# Mutational analysis of a minibinder against thiamine-monophosphate kinase

The target was thiamine-monophosphate kinase from Micrococcaceae. Its binding site spanned several helices and loops, with hydrophobic side chains lying among charged, mostly acidic ones.

Target sequence: MGTVSGLGEAAIIASINRAFAPNASSAGSVNSAVQGPDEARGRGAVLVGNGDDAAVLAANARLVLTMDTSVEGQDFMQAWPSGVETSPRLLGFKCAAQNLSDINAMGGRARFLLMSLSLSKNVAASWPSEFAAGMRDACEVLGAEGVELLGGDVSAAEAISITITAVGELDSKARPIVRNAARPGDQLYIAGRLPGTSGTALNRLLDSRTQQEPSLEHMPRQHAQPDEDELARALEAHFMPTPPLELGPALAAAGHRIAGIDVSDGLVRDATRIAEASGVDMVLDEAAIERMAAQLGQAWALQSAEARHNVLYGGEEFNLLFTVPAGTELPQLPGVSIVRIGEVTQLNQAGRQSGIYLEGQRLDENLGFDHYSTDKP

Starting minibinder, 69 residues: MSDEERLDRLRREIKRLLILFEIFADQVINKYKNEGSEDGEEAKEELEEKLLEIFLRLLDRVRRLWRES

Co-folded model of the target and the binder:
């Protein structure tokens, strides 16, 4: 067998569904008749599941919807200049995590996924099920175990293309988090793992100098062991992001005025999106930025200028960036790091573009990650 | 943090590390199969050593996570 072109579409879809929900058929066991369906139905019950022309939901909450597309050669590579290959399971993890992060950034809880998968004929026969297992992995690791894959489509194409739609719900009393709610005096926070982790990892995946050449025998003293660990670490850091999925709903449930966004294109660029939508400026806390850069530099053996750059501009982190009024009590969530990184200020001059400032200097938001640029260092 | 929440966090981190082990182990196994072993016993020992190395590295991460929590 070997490739997807040796399989029928129905077999591919069945393998996807088994990999995402390996125990779904056992969930229909008859010995749970006493377990109350009324409590389960308060969370948007599935009336017609995966396997028909469409799924049918009984929604009893406000819905949050998002869609993202990832294209081979533009948003990811199967083989990287560093010599590593992208596991379809890792790719599935990242694609799911990215969609879950969007729902979280609005203050919602993810409930359902739809997937469209375009595959080239030479993709390994196991690729679709490994991808689906990666999506399930993300749901389990990130605390979104209840998310269901309600449908999917598979088609042929020259390059791999992945589109995921995510559907989430707002809790009954939640106030959605939106980009345009920041006001002067609000405090700026970032939550999740250390900023710049994914961008640093991406730089390592793109760096052809980390690939060892077998013919250089007198170079065994050069990082042979650390290079292998470093590339594996880069794959993990880039493809297994850790959006803080409990934080968005907790913030939204508190009812405060909160502006927010997930960090996809870099801290400065995404902060600029909040600032522009809100008509404000922001001033970053130099000490907070320096502490994060020092931590990143130590963790990845970076010089200080590079570490600072990666904190400010590294993309695809999927941390939650948000503002709250001064004095707001933040939720206490185990294992979720929430760091104050600045303050919202009045727009420098009326009618001018919003800016993000550090040490009195307006930062250039165009230094962030750009999926279509090949000139960036 | 409650003990239940702390244990749930640890369980998620262990699950994350097991996923990584499966992915990296599969890469090593597939490389062994695709390159074709010329010296069967020696190549089997090398495969076994690489798999053990991956496992021990991930186990060490679990131990560090437990100490820090």
């Amino acid at each position: 067998m070997g490739t997807v072109s040796g399989l029928g579409e129905a077999a591919i879809i069945a393998s996807i569904n088994r990999a995402f929900a390996p125990n779904a058929s056992s969930a229909g066991s008859v010995n749970s008749a006493v377990q109350g369906p009324d409590e389960a139905r308060g969370r948007g019950a599935v009336l017609v599941g995966n396997g028909d022309d469409a799924a049918v939901l009984a929604a009893n909450a406000r819905l949050v919807l998002t869609m993202d597309t990832s294209v081979e050669g533009q948003d990811f590579m199967q083989a990287w200049p560093s010599g590593v290959e992208t596991s379809p399971r890792l790719l599935g993890f990242k694609c799911a995590a990215q969609n879950l992060s969007d729902i979280n950034a609005m203050g919602g809880r993810a409930r359902f996924l739809l997937m469209s998968l375009s595959l080239s004929k030479n993709v390994a026969a196991s690729w679709p099920s490994e991808f689906a297992a990666g999506m399930r992995d993300a749901c389990e690791v990130l605390g979104a175990e209840g998310v269901e894959l309600l449908g999917g489509d598979v088609s042929a194409a020259e390059a791999i293309s992945i589109t995921i739609t995510a559907v989430g719900e707002l809790d009954s009393k939640a106030r959605p988090i939106v980009r345009n709610a920041a006001r002067p005096g609000d405090q700026l926070y970032i939550a999740g793992r250390l900023p710049g982790t994914s961008g640093t990892a991406l730089n390592r995946l793109l760096d052809s100098r980390t690939q060892q050449e077998p013919s250089l025998e007198h170079m065994p003293r050069q990082h042979a062991q650390p290079d292998e660990d470093e590339l594996a670490r880069a794959l993990e850091a880039h493809f297994m992001p850790t959006p803080p999925l409990e934080l968005g709903p907790a913030l939204a449930a508190a009812g405060h005025r909160i502006a927010g966004i997930d960090v996809s294109d870099g801290l400065v660029r995404d902060a600029t999106r909040i600032a522009e939508a809100s008509g404000v400026d922001m001033v970053l806390d130099e000490a907070a930025i320096e502490r994060m850069a020092a931590q990143l530099g130590q963790a990845w053996a970076l010089q200080s200028a590079e570490a600072r750059h990666n904190v400010l501009y590294g993309g695809e982190e999927f941390n939650l960036l948000f503002t709250v009024p001064a004095g707001t009590e933040l939720p206490q969530l185990p294992g979720v790091s929430i760091v104050r990184i600045g303050e919202v200020t009045q727009l420098n001059q009326a009618g001018r573009q919003s800016g993000i400032y550090l040490e009195g200097q307006r930062l250039d938001e165009n230094l962030g990650f750009d999926h279509y640029s090949t000139d960036k260092p | 943090m409650s003990d239940e929440e702390r244990l749930d966090r640890l369980r998620r981190e262990i699950k994350r590390l097991l996923i990584l082990f499966e992915i990296f182990a599969d890469q090593v196994i597939n490389k062994y199969k695709n390159e074709g072993s010329e010296d069967g016993e020696e190549a089997k020992e090398e495969l076994e050593e690489k798999l053990l190395e991956i496992f021990l590295r991930l186990l060490d991460r679990v131990r560090r996570l437990w100490r820090e929590s």

All structures and effects on binding were computed rather than measured.

In the starting model, binder helix 1 lay across target L90, V141, A232 and M240, while helix 2 formed salt bridges with target D229 and E236. Each step introduced mutations into the parent sequence, meaning the best design up to that point, and was compared with it.

## Step 1. R16K+I23D+R57L

Binder R16 paired with target E236 and hydrogen-bonded to the M240 backbone, I23 rested against target R89 and L90, and R57 paired with target D229. Were the binder to take on these mutations, the predicted result would be essentially unchanged binding, so the parent sequence was kept.

K16 preserved arginine's polar contacts, D23 hydrogen-bonded to target S87, and L57 touched target D229 without a salt bridge. Gains and losses may have balanced.

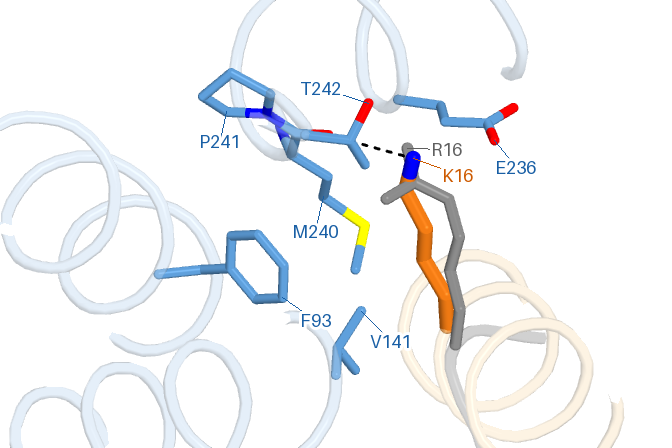
R16K is shown near target V141, E236 and M240, with the old side chain gray, the new one orange and target residues blue. Here and below, any dashes link polar atoms that lie close in one sampled model; some don't hold up in repeat predictions, and the text doesn't count them.

## Step 2. I23D+K50R

Binder I23 contacted target R89 and L90, whereas K50, on helix 2, had no persistent partner. The model suggested that this pair of mutations did not appreciably affect recognition, and it was not retained.

The binder shifted, D23 again bonded to target S87, and R50 formed a salt bridge with target E228. Binder L20 lost contact with target M240, possibly offsetting these additions.

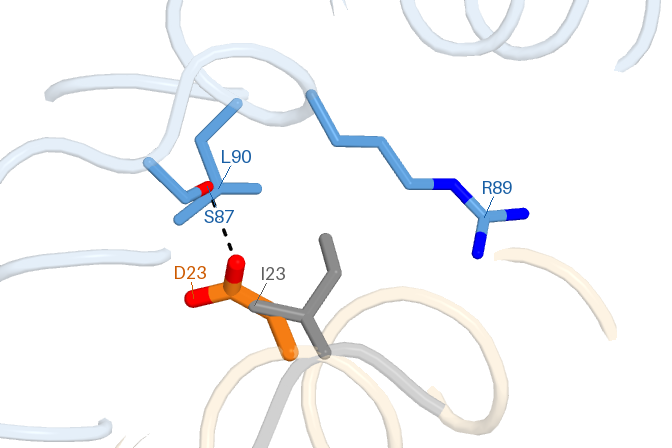
I23D is shown with target S87, R89 and L90.

## Step 3. I23D+F24R+K50R

The same pair was joined by F24R, which replaced a phenylalanine lying against target A232. This set was predicted to outperform the parent sequence and took its place.

In a shifted pose, R24 kept the contact with target A232, reached L235 and formed a salt bridge with E228. Binder D23 and R50 behaved as in step 2. Only F24R separated the two variants, so it made the difference in this background, probably because arginine can cover nonpolar surface with its stem while delivering a charge to the neighboring glutamate.

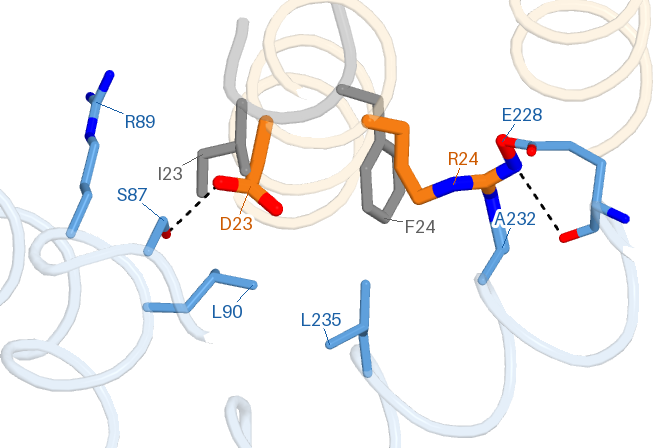
F24R and I23D are shown with target S87, L90, E228, A232 and L235.

## Step 4. R9G+R16F+R50L

Binder R9, R16 and R50 formed salt bridges with target E246, E236 and E228, respectively. With all three replaced, the design was predicted to bind far more loosely than the parent sequence and was dropped.

No reliable binding geometry emerged. Removing positive charges facing an acidic surface was a plausible cause, and glycine may also have destabilized helix 1.

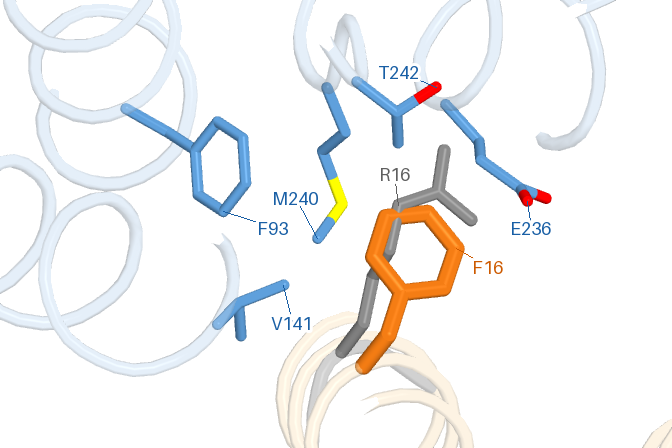
R16F is shown with target F93, V141, E236 and M240.

## Step 5. M1L+R16F+R24K

Binder M1 touched target P334, R16 bonded to target E236 and the M240 backbone, and R24 engaged target E228, A232 and L235. Adopting these mutations would, by prediction, bring a large loss of binding, so the parent sequence stood.

F16 retained the surrounding packing but none of the polar bonds, K24 contacted only target A232, and L1 grazed target P334. The lost polar interactions at binder positions 16 and 24 probably mattered, although their effects were not separated.

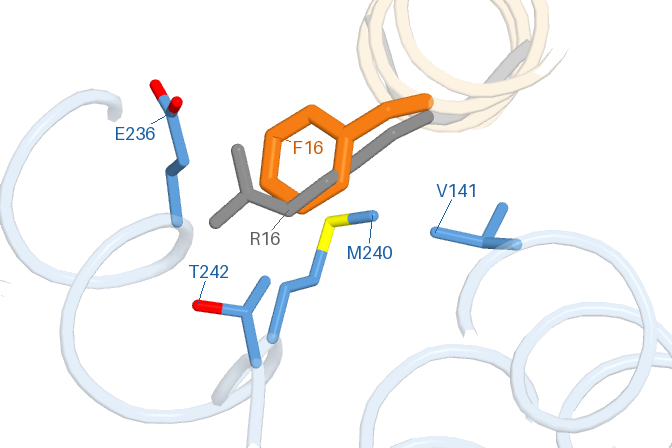
R16F is shown with target V141, E236, M240 and T242.

## Step 6. R16S+E53Y

Binder R16 sat among target V141, E236, M240 and T242, while E53 made no lasting contact. The model suggested that recognition was about the same with these mutations, and neither was carried forward.

S16 touched only target V141, but Y53 lay against target Q225, E228 and D229 and hydrogen-bonded to D229. Either the tyrosine compensated, or arginine at binder position 16 contributed less than its contacts implied.

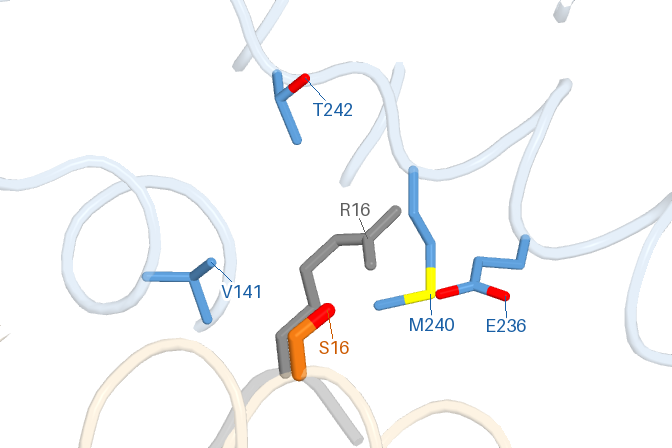
R16S is shown with target V141, E236, M240 and T242.

## Step 7. M1L+K15N+R24W

Binder M1 contacted target P334, and K15 and R24 formed salt bridges with target E140 and E228, respectively. This set underperformed the parent sequence in the prediction and was discarded.

L1 still met target P334, N15 only brushed target V141, and W24 lay against target E228 and A232. Both salt bridges were gone, suggesting that aromatic bulk did not make up for charge pairing.

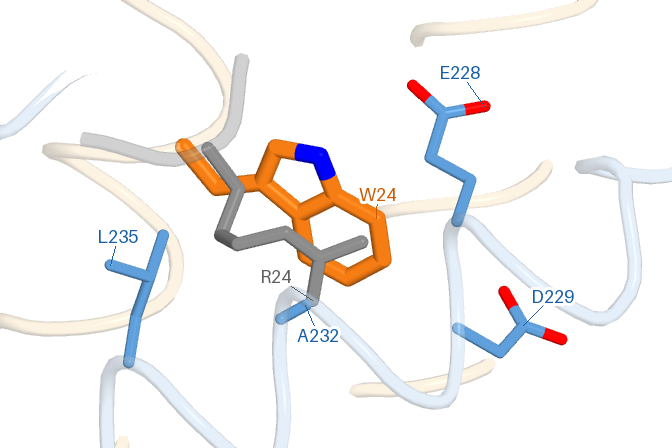
R24W is shown with target E228, D229, A232 and L235.

## Step 8. M1V+R9K+L20K

Binder M1 and R9 contacted target P334, R9 also paired with target E246, and L20 rested on target E236 and M240. The resulting design was computed to be a much looser binder than the parent sequence, which was retained.

V1 kept its contact, but K9 scarcely reached target G335. K20 left target M240 and paired with E236, which lost its salt bridge to binder R61. Lysine may therefore have sacrificed hydrophobic contact merely to displace an existing partner, although the losses at binder position 9 could also have contributed.

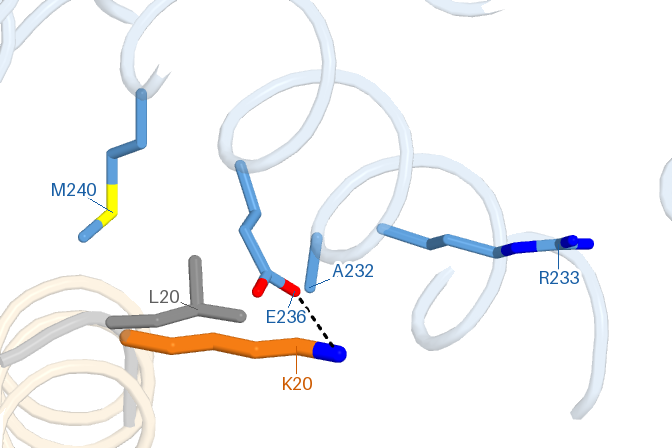
L20K is shown with target A232, R233, E236 and M240.

## Step 9. E49S+E53D+R57K

Of these helix 2 residues, only R57 had a steady partner, target D229. Were the binder to acquire all three mutations, little change in binding would be expected, and the parent sequence remained.

K57 touched target D229 without the salt bridge, D53 skimmed target E228, and S49 stayed unengaged. As in step 1, the salt bridge from binder position 57 appeared dispensable.

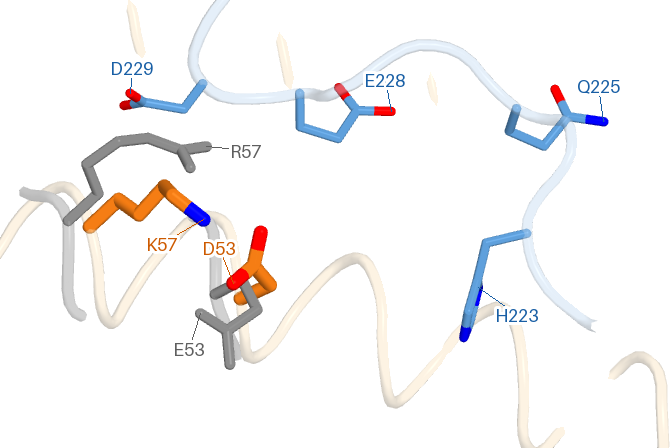
R57K and E53D are shown with target H223, Q225, E228 and D229.

## Step 10. M1I+R12Y+D23L

Binder M1 touched target P334, R12 lay on target V141 and paired with E246, and D23 hydrogen-bonded to target S87. The model suggested that these mutations severely hindered recognition, and they were rejected.

The binder could not be placed with confidence. Because the starting design had accommodated a hydrophobic residue at position 23, R12Y was a reasonable suspect, but it was not tested alone.

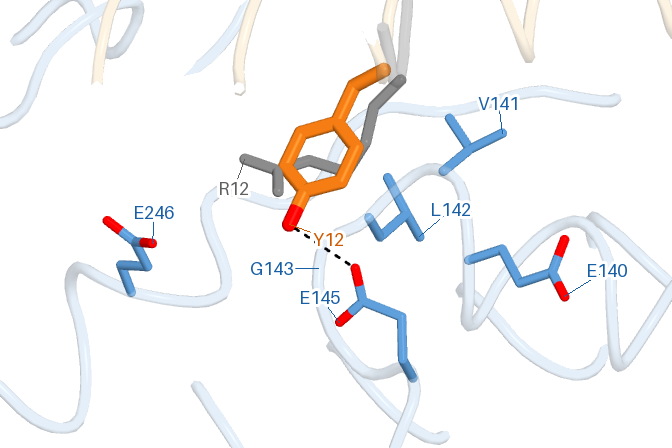
R12Y is shown with target V141, G143, E145 and E246.

## Step 11. R16H+F21Y+E53T

Binder R16 bonded to target E236 and M240 but also lay near the like-charged target R193. Neither F21 nor E53 consistently reached the target. This set was predicted to outperform the parent sequence and was carried forward.

H16 gave up the salt bridge while keeping the hydrogen bond to the target M240 backbone and most of the packing. Binder Y21 and L20 gained contact with target A232, and T53 met target E228. Reduced repulsion and broader packing could each have helped.

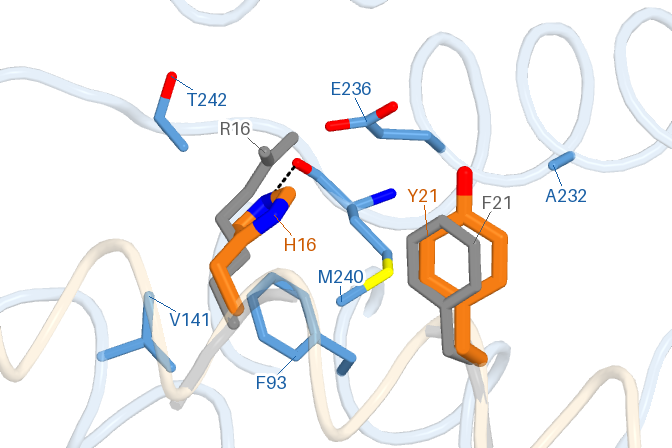
R16H and F21Y are shown with target V141, A232, E236 and M240.

## Step 12. M1W+R9M+I19Y

Binder M1 and R9 lay against the target loop at P334, and I19 contacted target D137 and M240. The mutated design was predicted to bind far more weakly than the parent sequence and was set aside.

Its placement was too uncertain to assign contacts. Tyrosine may have been too large for the space at binder position 19, but the other mutations could not be excluded as causes.

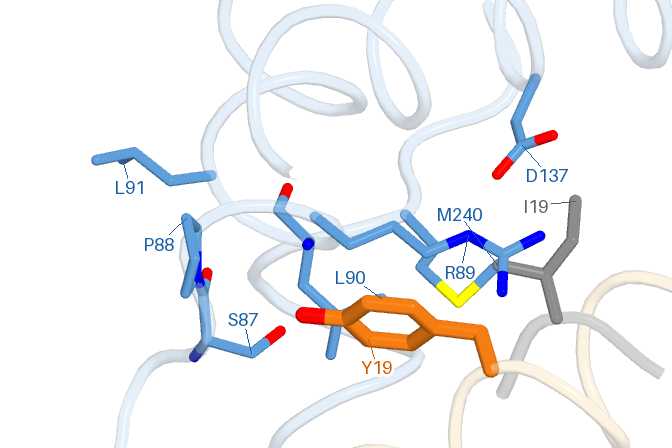
I19Y, with the variant laid onto the earlier design's pose, is shown with target R89, L90, D137 and M240.

## Step 13. I19V+W66L

Binder I19 sat against target D137 and M240, whereas W66 had no regular target contact. Were the binder to take on both mutations, the predicted result would be improved binding, and this variant became the parent sequence.

V19 kept both contacts and added target R89, while L66 remained unengaged. Elsewhere, binder Q27 lost its contacts with target E85, and binder K15 approached the like-charged target R89. The smaller valine may have seated better, but the contacts did not clearly explain the gain or rule out a role for W66L.

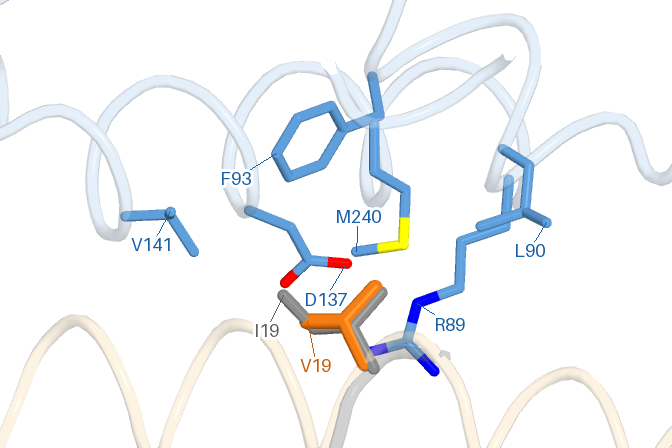
I19V is shown with target R89, F93, D137 and M240.

## Step 14. H16L+Y21R+R50Y

Binder H16 hydrogen-bonded to the target M240 backbone, Y21 rested on target A232, and R50 by now only grazed target Q225. The model suggested that these mutations greatly impaired recognition, so they were not kept.

R21 formed a salt bridge with target E228, and Y50 hydrogen-bonded to that residue and touched target M219. L16 kept histidine's packing but lost the backbone bond. Together with the R16F variants, this hinted that a wholly nonpolar side chain was poorly suited to the polar groups around binder position 16.

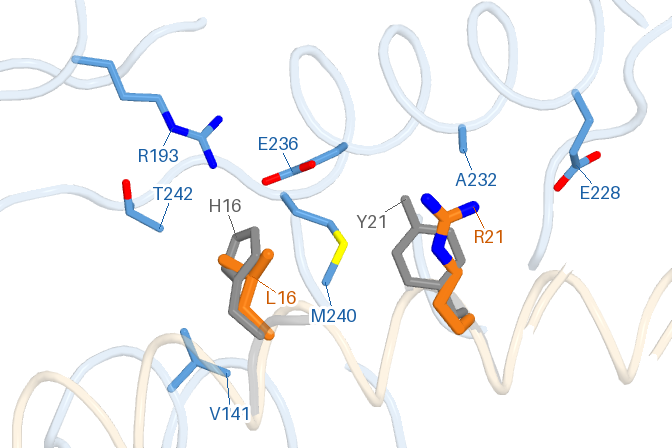
H16L and Y21R are shown with target V141, E228, A232, E236 and M240.

## Step 15. E22R+R24H+R61L

Binder E22, R24 and R61 formed salt bridges with target R89, E228 and E236, respectively. In predicted binding, this set fell far below the parent sequence, which stayed in place.

No dependable pose was obtained. The mutations probably disrupted charge pairing on both helices, with E22R also setting a positive charge opposite target R89.

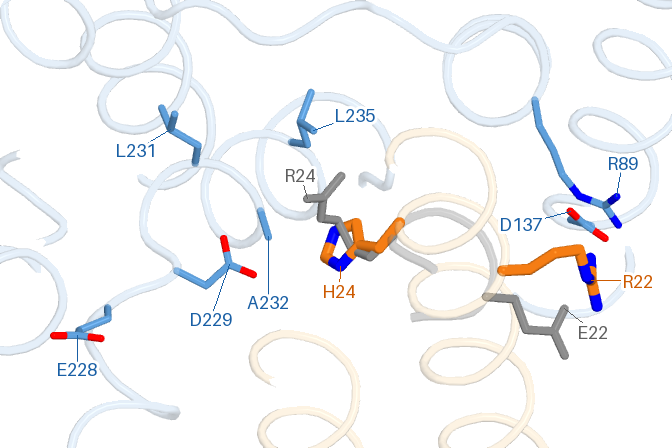
R24H and E22R are shown with target R89, D137, E228 and L231.

## Step 16. E22T+R57L+L65V

Binder E22 paired with target R89 and R57 with target D229, while L65 had no stable partner. The resulting design was predicted to bind about as tightly as the parent sequence and did not replace it.

T22 and V65 made no sustained contacts, L57 lay against target E228 and D229, and binder R12 lost its salt bridge to target E246. The lost salt bridges thus appeared nonessential, although the leucine's packing may have compensated.

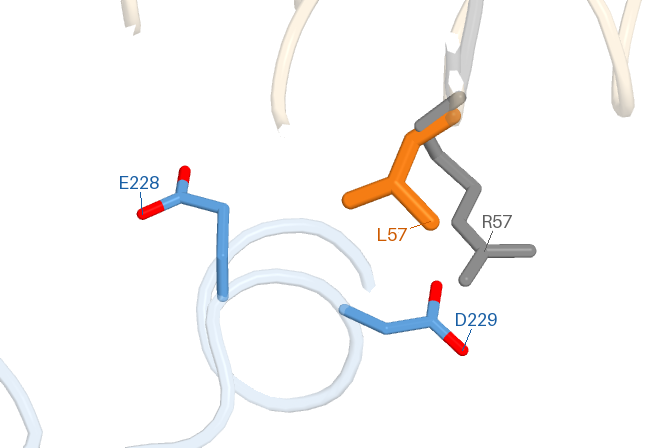
R57L is shown with target E228 and D229.

## Final design

The best design came from step 13 and carried R16H+I19V+F21Y+I23D+F24R+K50R+E53T+W66L. It was predicted to bind far better than the starting design, and its interface was modeled with confidence.

Final sequence: MSDEERLDRLRREIKHLLVLYEDRADQVINKYKNEGSEDGEEAKEELEERLLTIFLRLLDRVRRLLRES

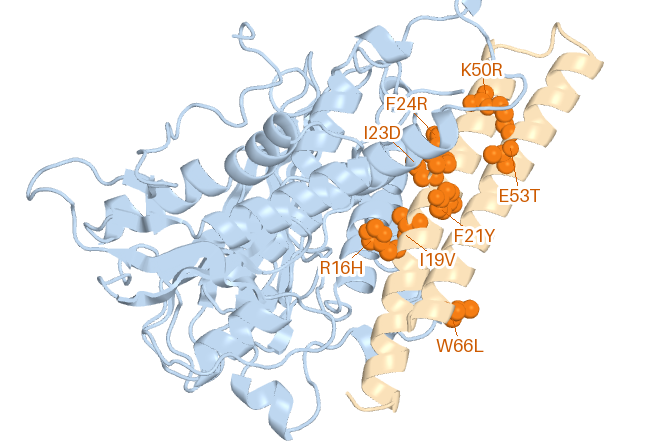
The final complex is shown with the target pale blue, the binder pale orange and side chains that differ from the start as orange spheres.

## What the predictions favored

Binder helix 1 carried most of the interface. The predictions favored compact hydrophobic residues, V19 and L20, against target M240, beside a polar residue at binder position 16. Histidine occupied that position in the best design, and lysine and serine were tolerated in combination with other mutations. The best-isolated preference was for arginine at binder position 24, which combined packing with a salt bridge to target E228.

Around this center, binder R12, K15 and R61 supplied positive charges to target E246, D137/E140 and E236, respectively. Binder D23 hydrogen-bonded to target S87, and Y21 covered target A232, though neither was shown to help alone. Binder positions 53 and 57 accepted varied side chains, and position 22 tolerated a neutral one.

The predictions disfavored designs with phenylalanine or leucine at binder position 16, tyrosine at 12 or 19, lysine at 20, or arginine at 22, as well as those that replaced R9 or R24. Each of these changes came with others, so the individual warnings remained inferences. Overall, the predictions favored keeping the hydrophobic center compact and avoiding the simultaneous removal of several positive charges facing the target's acidic residues.